The target was a DUF4252 domain-containing protein from Fulvivirga.

Target sequence: MKKLITLLLLVSATSLVFGQSKTIEAFHSKYKEDRDAKVISLNGSLFKLMASIASFDESDEDLKTIGRIADGITSMEILAIPMYKTGFDHKSLDDMRSQLKGEKYEELMTVKEGSDRIYFMTQGTNSQIKNMLVLIKEDDEFMVMNINGSLDMKDLAYLAKQRKNWN

Starting nanobody (VHH), numbered sequentially along the chain: EVQLVESGGGLVQPGGSLRLSCVGSGRLSPTRTLGWYRQAPGQEPEFLARIAFLGITNYADSVKGRFTISRDLAKSTVYLQMDYLKPEDTAVYYCNAVRPIWGTEAWGQGTQVTVSS

Here is the predicted structure of the unmutated complex.
Amino acid sequence: MKKLITLLLLVSATSLVFGQSKTIEAFHSKYKEDRDAKVISLNGSLFKLMASIASFDESDEDLKTIGRIADGITSMEILAIPMYKTGFDHKSLDDMRSQLKGEKYEELMTVKEGSDRIYFMTQGTNSQIKNMLVLIKEDDEFMVMNINGSLDMKDLAYLAKQRKNWN
Amino acid sequence: EVQLVESGGGLVQPGGSLRLSCVGSGRLSPTRTLGWYRQAPGQEPEFLARIAFLGITNYADSVKGRFTISRDLAKSTVYLQMDYLKPEDTAVYYCNAVRPIWGTEAWGQGTQVTVSS
């Protein structure tokens, strides 16, 4: 009984760390201890609060959509690094994207603005996205946002429409 | 750090319109949060509008429906369209740019808006 309970607790703990991506786990393992890295972990309680605040203004469709998205998030992990100081280059980003595609991530959307690149990569089925990775290369900085939860495809389509209005 | 410069302020009659511009000395990257604030003499600074990652906007209740924030990332510029201006809108208007992950921000020097008949 004690050994079985201990095994179940260990399995549960390991399944919560950095989601399920070997690529993202490797990236975190390599860079999270770098002195110039920024590490931010946000739990679902924060996102429930954000969703509650966003719902106060029912006349603002952007806020309503963000509120629904926030309500679906169970955790978010952010790791940001300065590329020139850490040796993470464009090939490293291309390799990461290829490895994620091998893990069944699909590039839902790409933003290209000058030399800036943002890749939205999703893993999920039907109309529900169970995980989203946002890979952001801006200037000489790189960031991975690992968003765990359940996202409605209609809300993602709304965000894609907002991208068209960036100009 | 990016430097910000506001323009487009001036004297306008009540009910009139102005468009403020804020130009960055370098790129205003997509993940920056760009905002407009104002300060009238003897008052605390007041948040007006912001545009964040993914182009998502927020407005203070005092200006919702009258003011519109927008941006042109290719021109490194953020705008504030101000319609139906009132004498109480008289203030110095400031733009700012925030990089929340890196914990840095920049502010412009401000542009005066005066609404008077």

All structures and binding effects here were computational predictions, with nothing measured experimentally.

Trial 1 made the change P30L+W102R in the binder. P30, in CDR1, lay against target I118, E138 and W166, while W102, in CDR3, touched target K38, A80, I81 and E141 and hydrogen-bonded to E141. Predicted engagement of the target waned. L30 touched target V111 and W166, and R102 formed a salt bridge with E141 but left A80 and I81. Lost packing and a positive charge beside target K38 may have hurt, though the two changes were not separated.

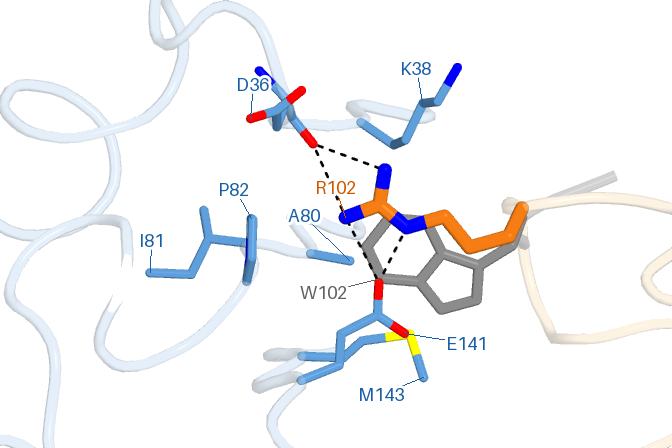
W102R beside target K38, A80, I81 and E141, with the old side chain in gray, the new one in orange and target residues in blue. Throughout, dashed lines are the polar contacts of just the one model drawn; the text goes by what most predictions agree on, which may be fewer bonds.

Trial 2 tried W102Y, putting a smaller aromatic ring where the tryptophan met target K38, A80, I81 and E141. Computationally, this binder bound less favorably than the starting design. Y102 kept the E141 hydrogen bond and most of the packing but missed I81, and binder P30 lost target E138. The larger indole probably covered this patch better.

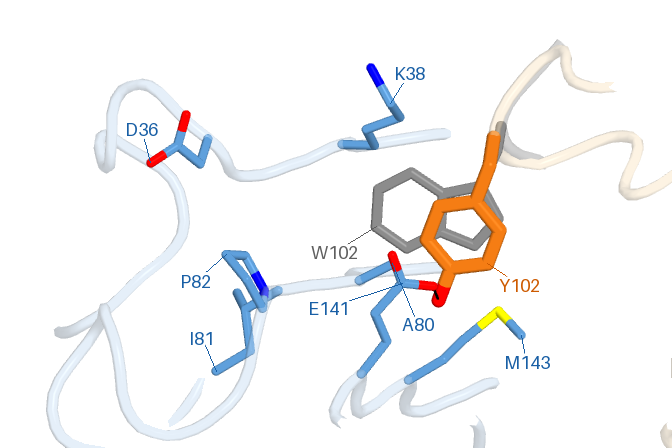
W102Y with target K38, A80, I81 and E141.

Trial 3 introduced R27P in CDR1, where the arginine formed a salt bridge with target D116 and a hydrogen bond to the backbone of target E113. Our calculations indicated that the change disfavored complex formation. P27 made no lasting contact. Binder R32 paired with target D139 and binder A74 bonded to E113, but these gains apparently did not replace an arginine facing the acidic loop.

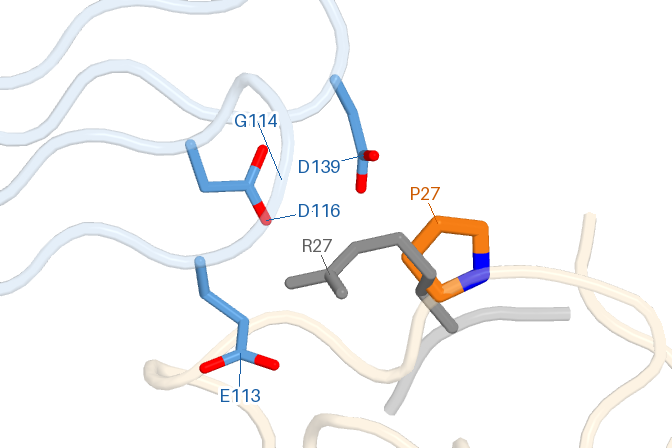
R27P near target E113, D116 and D139.

Trial 4 tested L54F in CDR2, where the leucine sat among the hydrophobic target residues F120, L159 and W166. Modelled engagement of the target weakened. F54 retained only F120, which suggested that in this loop the rigid phenyl ring did not settle among the three as leucine had.

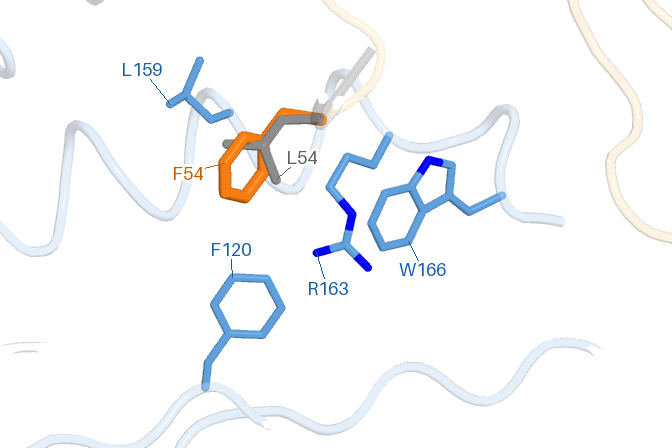
L54F among target F120, L159 and W166.

Trial 5 made S29N in CDR1, where the serine touched and hydrogen-bonded to target E138. Computationally, the binder carrying S29N bound more favorably than the starting design. N29 stayed against E138 while hydrogen-bonding to target D116. Binder P30 also reached D116, and framework A74 gained a backbone hydrogen bond to target E113. The longer amide probably tied CDR1 more closely to this acidic region. S29N was carried forward.

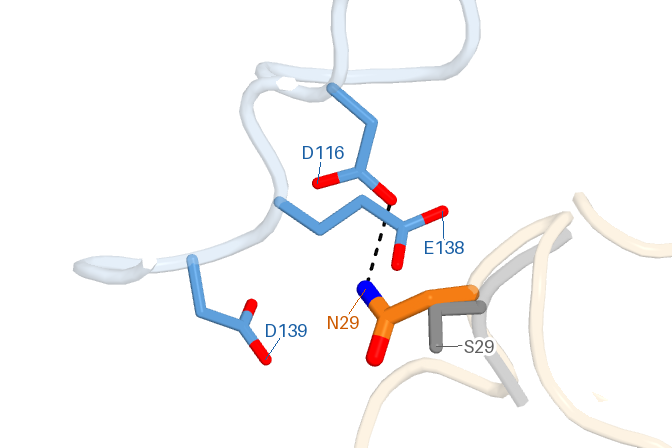
S29N with target D116, E138 and D139.

Trial 6 added R27H to the S29N design, in which R27 formed salt bridges with target D116 and D139 and hydrogen bonds with target S115 and the E113 backbone. Our calculations indicated that R27H strongly disfavored complex formation. The variant could not be placed reliably on the target. Histidine, shorter and mostly uncharged, was presumably unable to serve both aspartates.

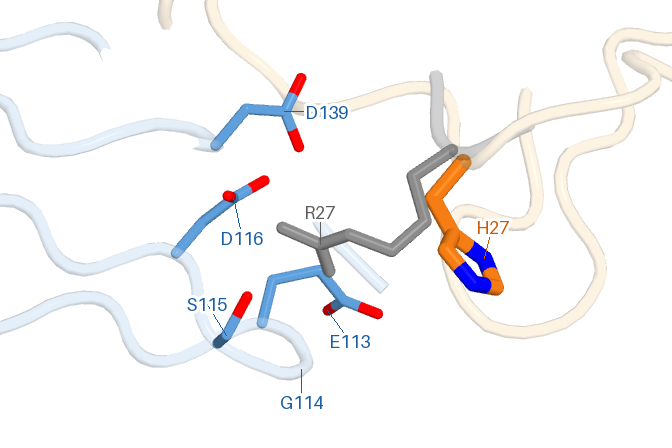
R27H laid onto the earlier design's pose, near target E113, S115, D116 and D139.

Trial 7 made L54Y+G55Q in CDR2. In the best design so far, L54 touched target F120 and W166, and the backbones of binder residues 54 and 55 hydrogen-bonded to target W166 and N165, respectively. Predicted engagement of the target intensified. Y54 spread across target D62, I66, L159, Q162, N165 and W166, while binder F53 picked up F120. Q55 rested on N165 and hydrogen-bonded to the backbone of target K164 and N167. A ring with a polar tip plausibly suited this mixed surface, and glutamine offered a side chain where glycine had none, but neither change could be credited alone. Both were kept, making S29N+L54Y+G55Q the best design so far.

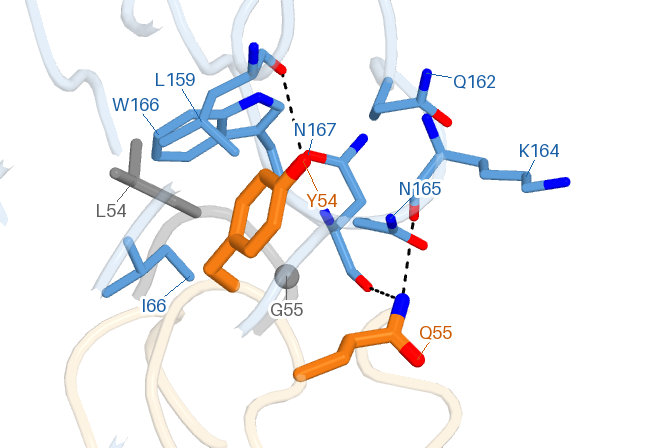
L54Y+G55Q with target I66, L159, Q162 and K164 through N167.

Trial 8 tried R27I+Y54D. Binder R27 held target S115, D116 and D139, and Y54 covered the helical surface around target I66, L159 and W166. Computationally, this variant bound far less favorably than the best design so far. No dependable bound arrangement emerged. Removing a positive charge from an acidic region and placing a negative one against hydrophobic residues could each have been costly.

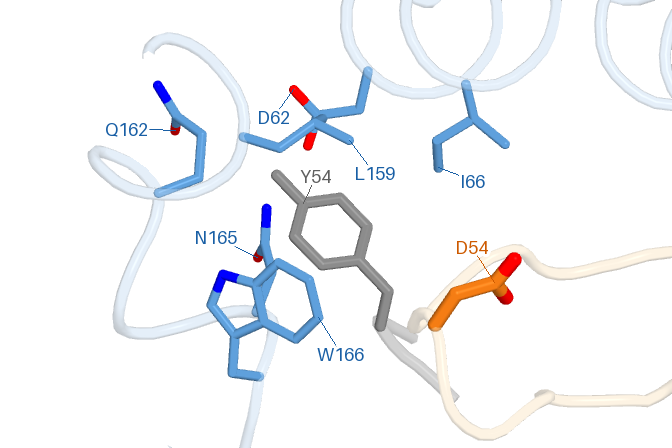
Y54D laid onto the earlier design's pose, near target D62, I66, L159 and W166.

Trial 9 tested Y54E, replacing the ring that touched target D62, I66, L159, Q162, N165 and W166. Our calculations indicated that the change heavily disfavored complex formation. The binder shifted, and E54 formed a salt bridge with target R163 in place of all those contacts. Binder F53 lost W166, and binder Q55 lost K164 and N165. One new charge pair seemed a poor exchange for broad packing across CDR2.

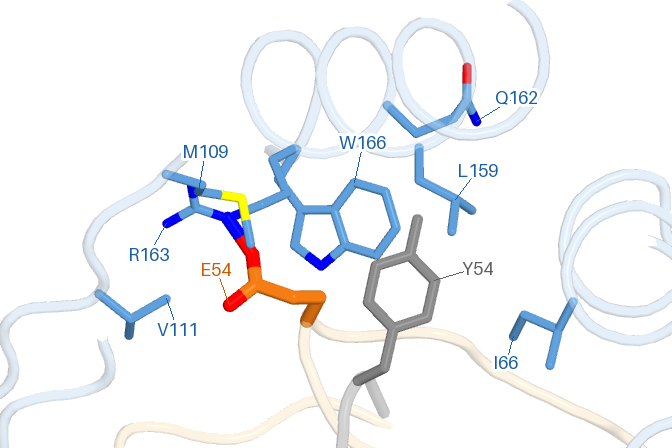
Y54E with target I66, L159, R163 and W166.

Trial 10 made R32Y in CDR1, where the arginine only grazed target D139. Predicted engagement of the target fell sharply, and the variant had no well-defined position on it. So slight a contact did not explain so large a loss, although the positive charge may have mattered near the acidic loop.

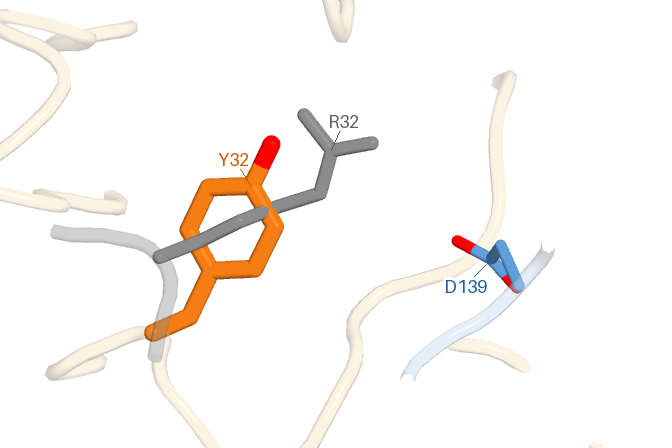
R32Y beside target D139.

Trial 11 introduced F53P+R99Y. F53, in CDR2, lay on target I118, F120 and W166, and R99, in CDR3, formed a salt bridge with target E141. Computationally, the binder carrying both changes bound much less favorably than the best design so far. Its placement was too uncertain to assign contacts. Proline removed an aromatic ring and may have distorted the loop, while tyrosine removed a charge, and their shares of the loss remained unknown.

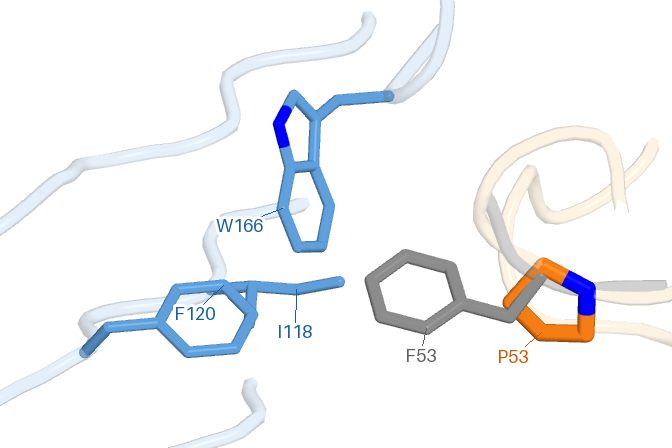
F53P laid onto the earlier design's pose, against target I118, F120 and W166.

Trial 12 tried W102I at the tryptophan that rested on target K38, A80 and I81 and hydrogen-bonded to target E141. Our calculations indicated that W102I greatly disfavored complex formation, and they yielded no trustworthy complex. Isoleucine had neither a broad flat face nor a side-chain hydrogen-bond donor, both of which this site appeared to reward.

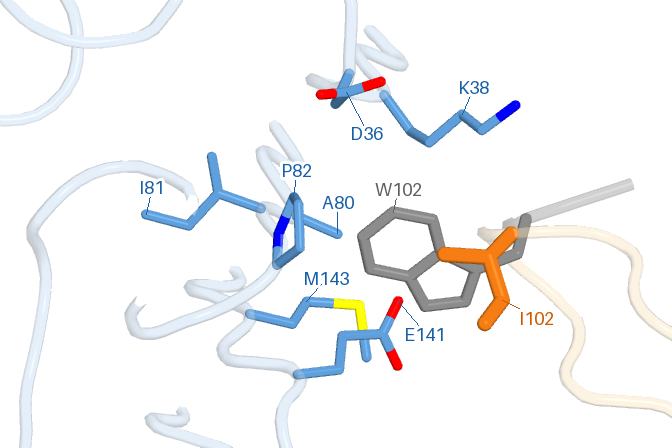
W102I with target K38, A80, I81 and E141.

Trial 13 tested Y54M, at the tyrosine spanning target D62, I66, L159, Q162, N165 and W166. Modelled engagement of the target declined. M54 touched target F120, L159 and W166, as the original leucine had, and binder Q55 lost both hydrogen bonds to the target backbone. With Q55 present in both designs, this suggested that tyrosine itself contributed, perhaps partly by positioning its neighbor.

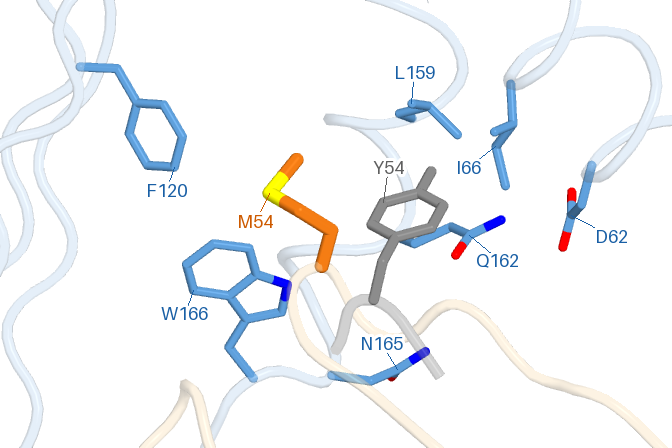
Y54M among target D62, I66, F120, L159 and W166.

Trial 14 made F53Y, adding a hydroxyl to the ring that sat against target I118, F120 and W166. Computationally, this binder bound far less favorably than the best design so far. No reliable binding mode was found. The hydroxyl may have been crowded in this hydrophobic patch, or buried without a hydrogen-bond partner.

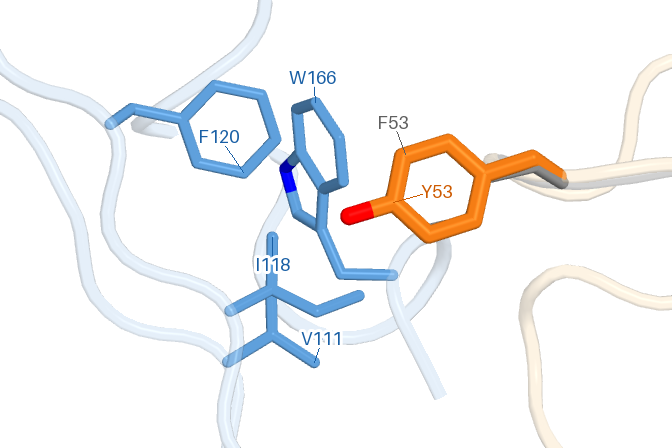
F53Y laid onto the earlier design's pose, near target V111, I118, F120 and W166.

Trial 15 tried N29D+F53Y. In the best design so far, N29 hydrogen-bonded to target D116 and D139 and touched E138, while F53 met target I118, F120 and W166. Our calculations indicated that the pair strongly disfavored complex formation, leaving the bound geometry unresolved. Aspartate would have replaced a hydrogen-bond donor with a negative charge among acidic residues. However, F53Y alone had already caused a large predicted loss, so the effect of N29D could not be judged.

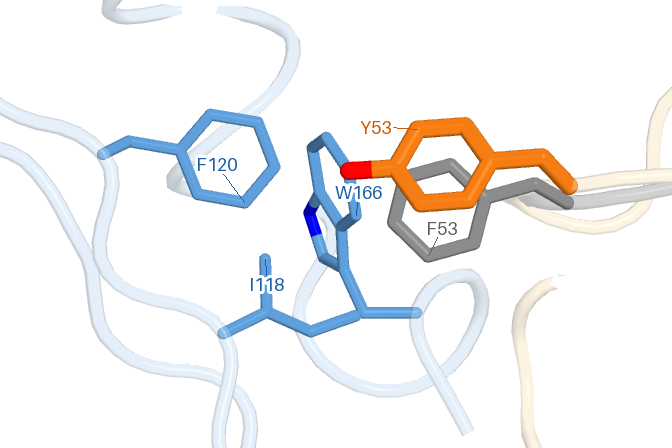
F53Y from the double variant, laid onto the earlier design's pose with target I118, F120 and W166.

Trial 16 introduced T31K+I101K. T31, in CDR1, hydrogen-bonded to target E138 through both backbone and side chain, and I101, in CDR3, nestled against target I40, I78 and M143. Predicted engagement of the target dropped steeply, with no convincing placement of the binder. Lysine at 101 would have put a charge in a hydrophobic patch, and lysine at 31 may have been too long to reproduce the threonine's bond. Either could have been responsible.

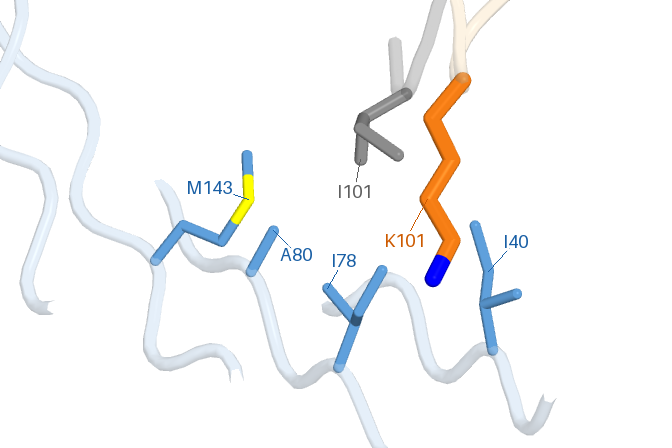
I101K laid onto the earlier design's pose, near target I40, I78 and M143.

Trial 17 tested R27Q, at the arginine that hydrogen-bonded to target S115 and paired with target D116 and D139. Computationally, the binder carrying R27Q bound much less favorably than the best design so far. Its contacts could not be established. Glutamine could offer hydrogen bonds but no salt bridges, so, together with the proline and histidine results, this pointed to a need for arginine's charge and reach.

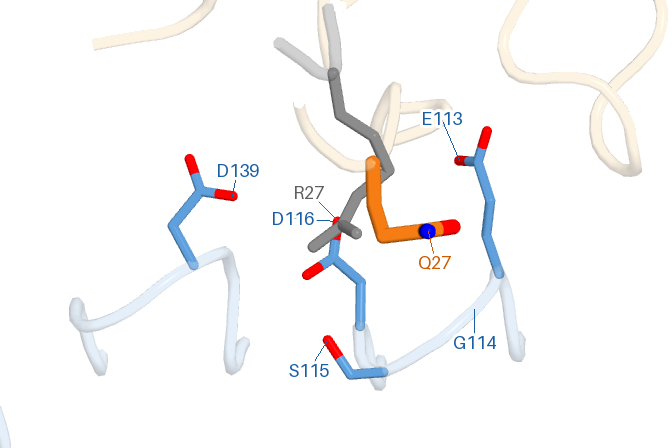
R27Q with target S115, D116 and D139.

Trial 18 made W102R on its own, replacing the indole that contacted target K38, A80, I81 and E141. Our calculations indicated that the change severely disfavored complex formation. Unlike in trial 1, where it accompanied P30L in the starting design, no credible complex was obtained. Loss of the ring and repulsion from target K38 probably outweighed any attraction to E141.

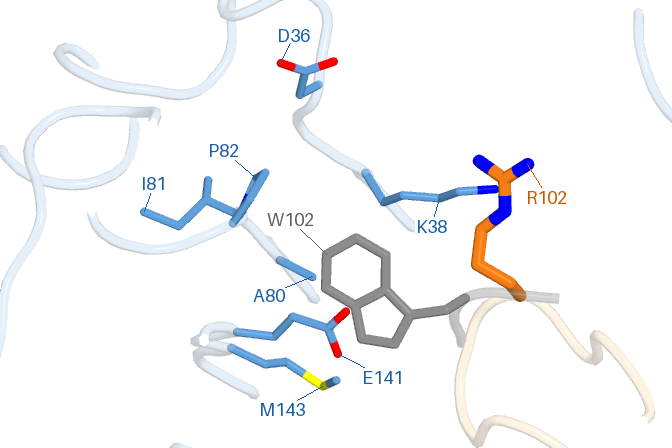
W102R laid onto the earlier design's pose, beside target K38, A80, I81 and E141.

The best design overall carried S29N+L54Y+G55Q. It was predicted to bind better than the starting nanobody, with moderate confidence in its modelled interface.

Final sequence: EVQLVESGGGLVQPGGSLRLSCVGSGRLNPTRTLGWYRQAPGQEPEFLARIAFYQITNYADSVKGRFTISRDLAKSTVYLQMDYLKPEDTAVYYCNAVRPIWGTEAWGQGTQVTVSS

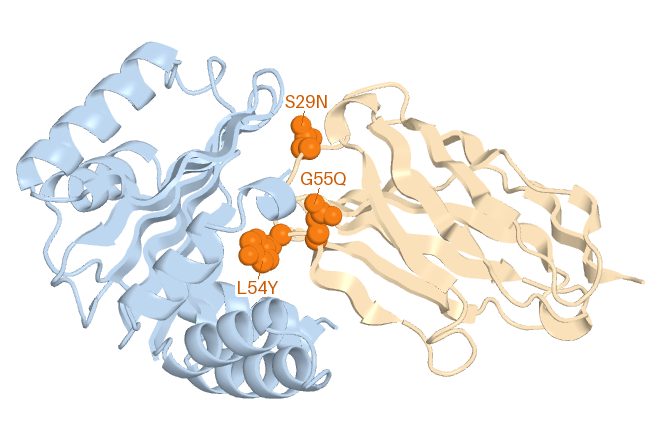
The whole final complex, with the target in pale blue, the binder in pale orange and the side chains that differ from the start as orange spheres.

For this target, the predictions favored a CDR1 that offered positive charge and hydrogen-bond donors to target D116, E138 and D139: arginine at 27, asparagine at 29 and threonine at 31, though T31 was never changed alone. Arginine at 32 was also preferred to tyrosine despite its marginal contact. In CDR2, they favored phenylalanine at 53 against target I118, F120 and W166, and tyrosine at 54 together with glutamine at 55, covering the helical surface and bonding to the target's C-terminal backbone. In CDR3, they favored tryptophan at 102 for broad packing and a hydrogen bond to target E141. Binder I101 on target I40, I78 and M143 and binder R99 paired with E141 also carried the interface, although both were tested only in double changes.

The predictions argued against neutral replacements for binder R27, a hydroxyl on F53, an acidic residue at 54, and a smaller or positively charged side chain at 102. Where a change gained a salt bridge but gave up established packing, the predicted binding was worse.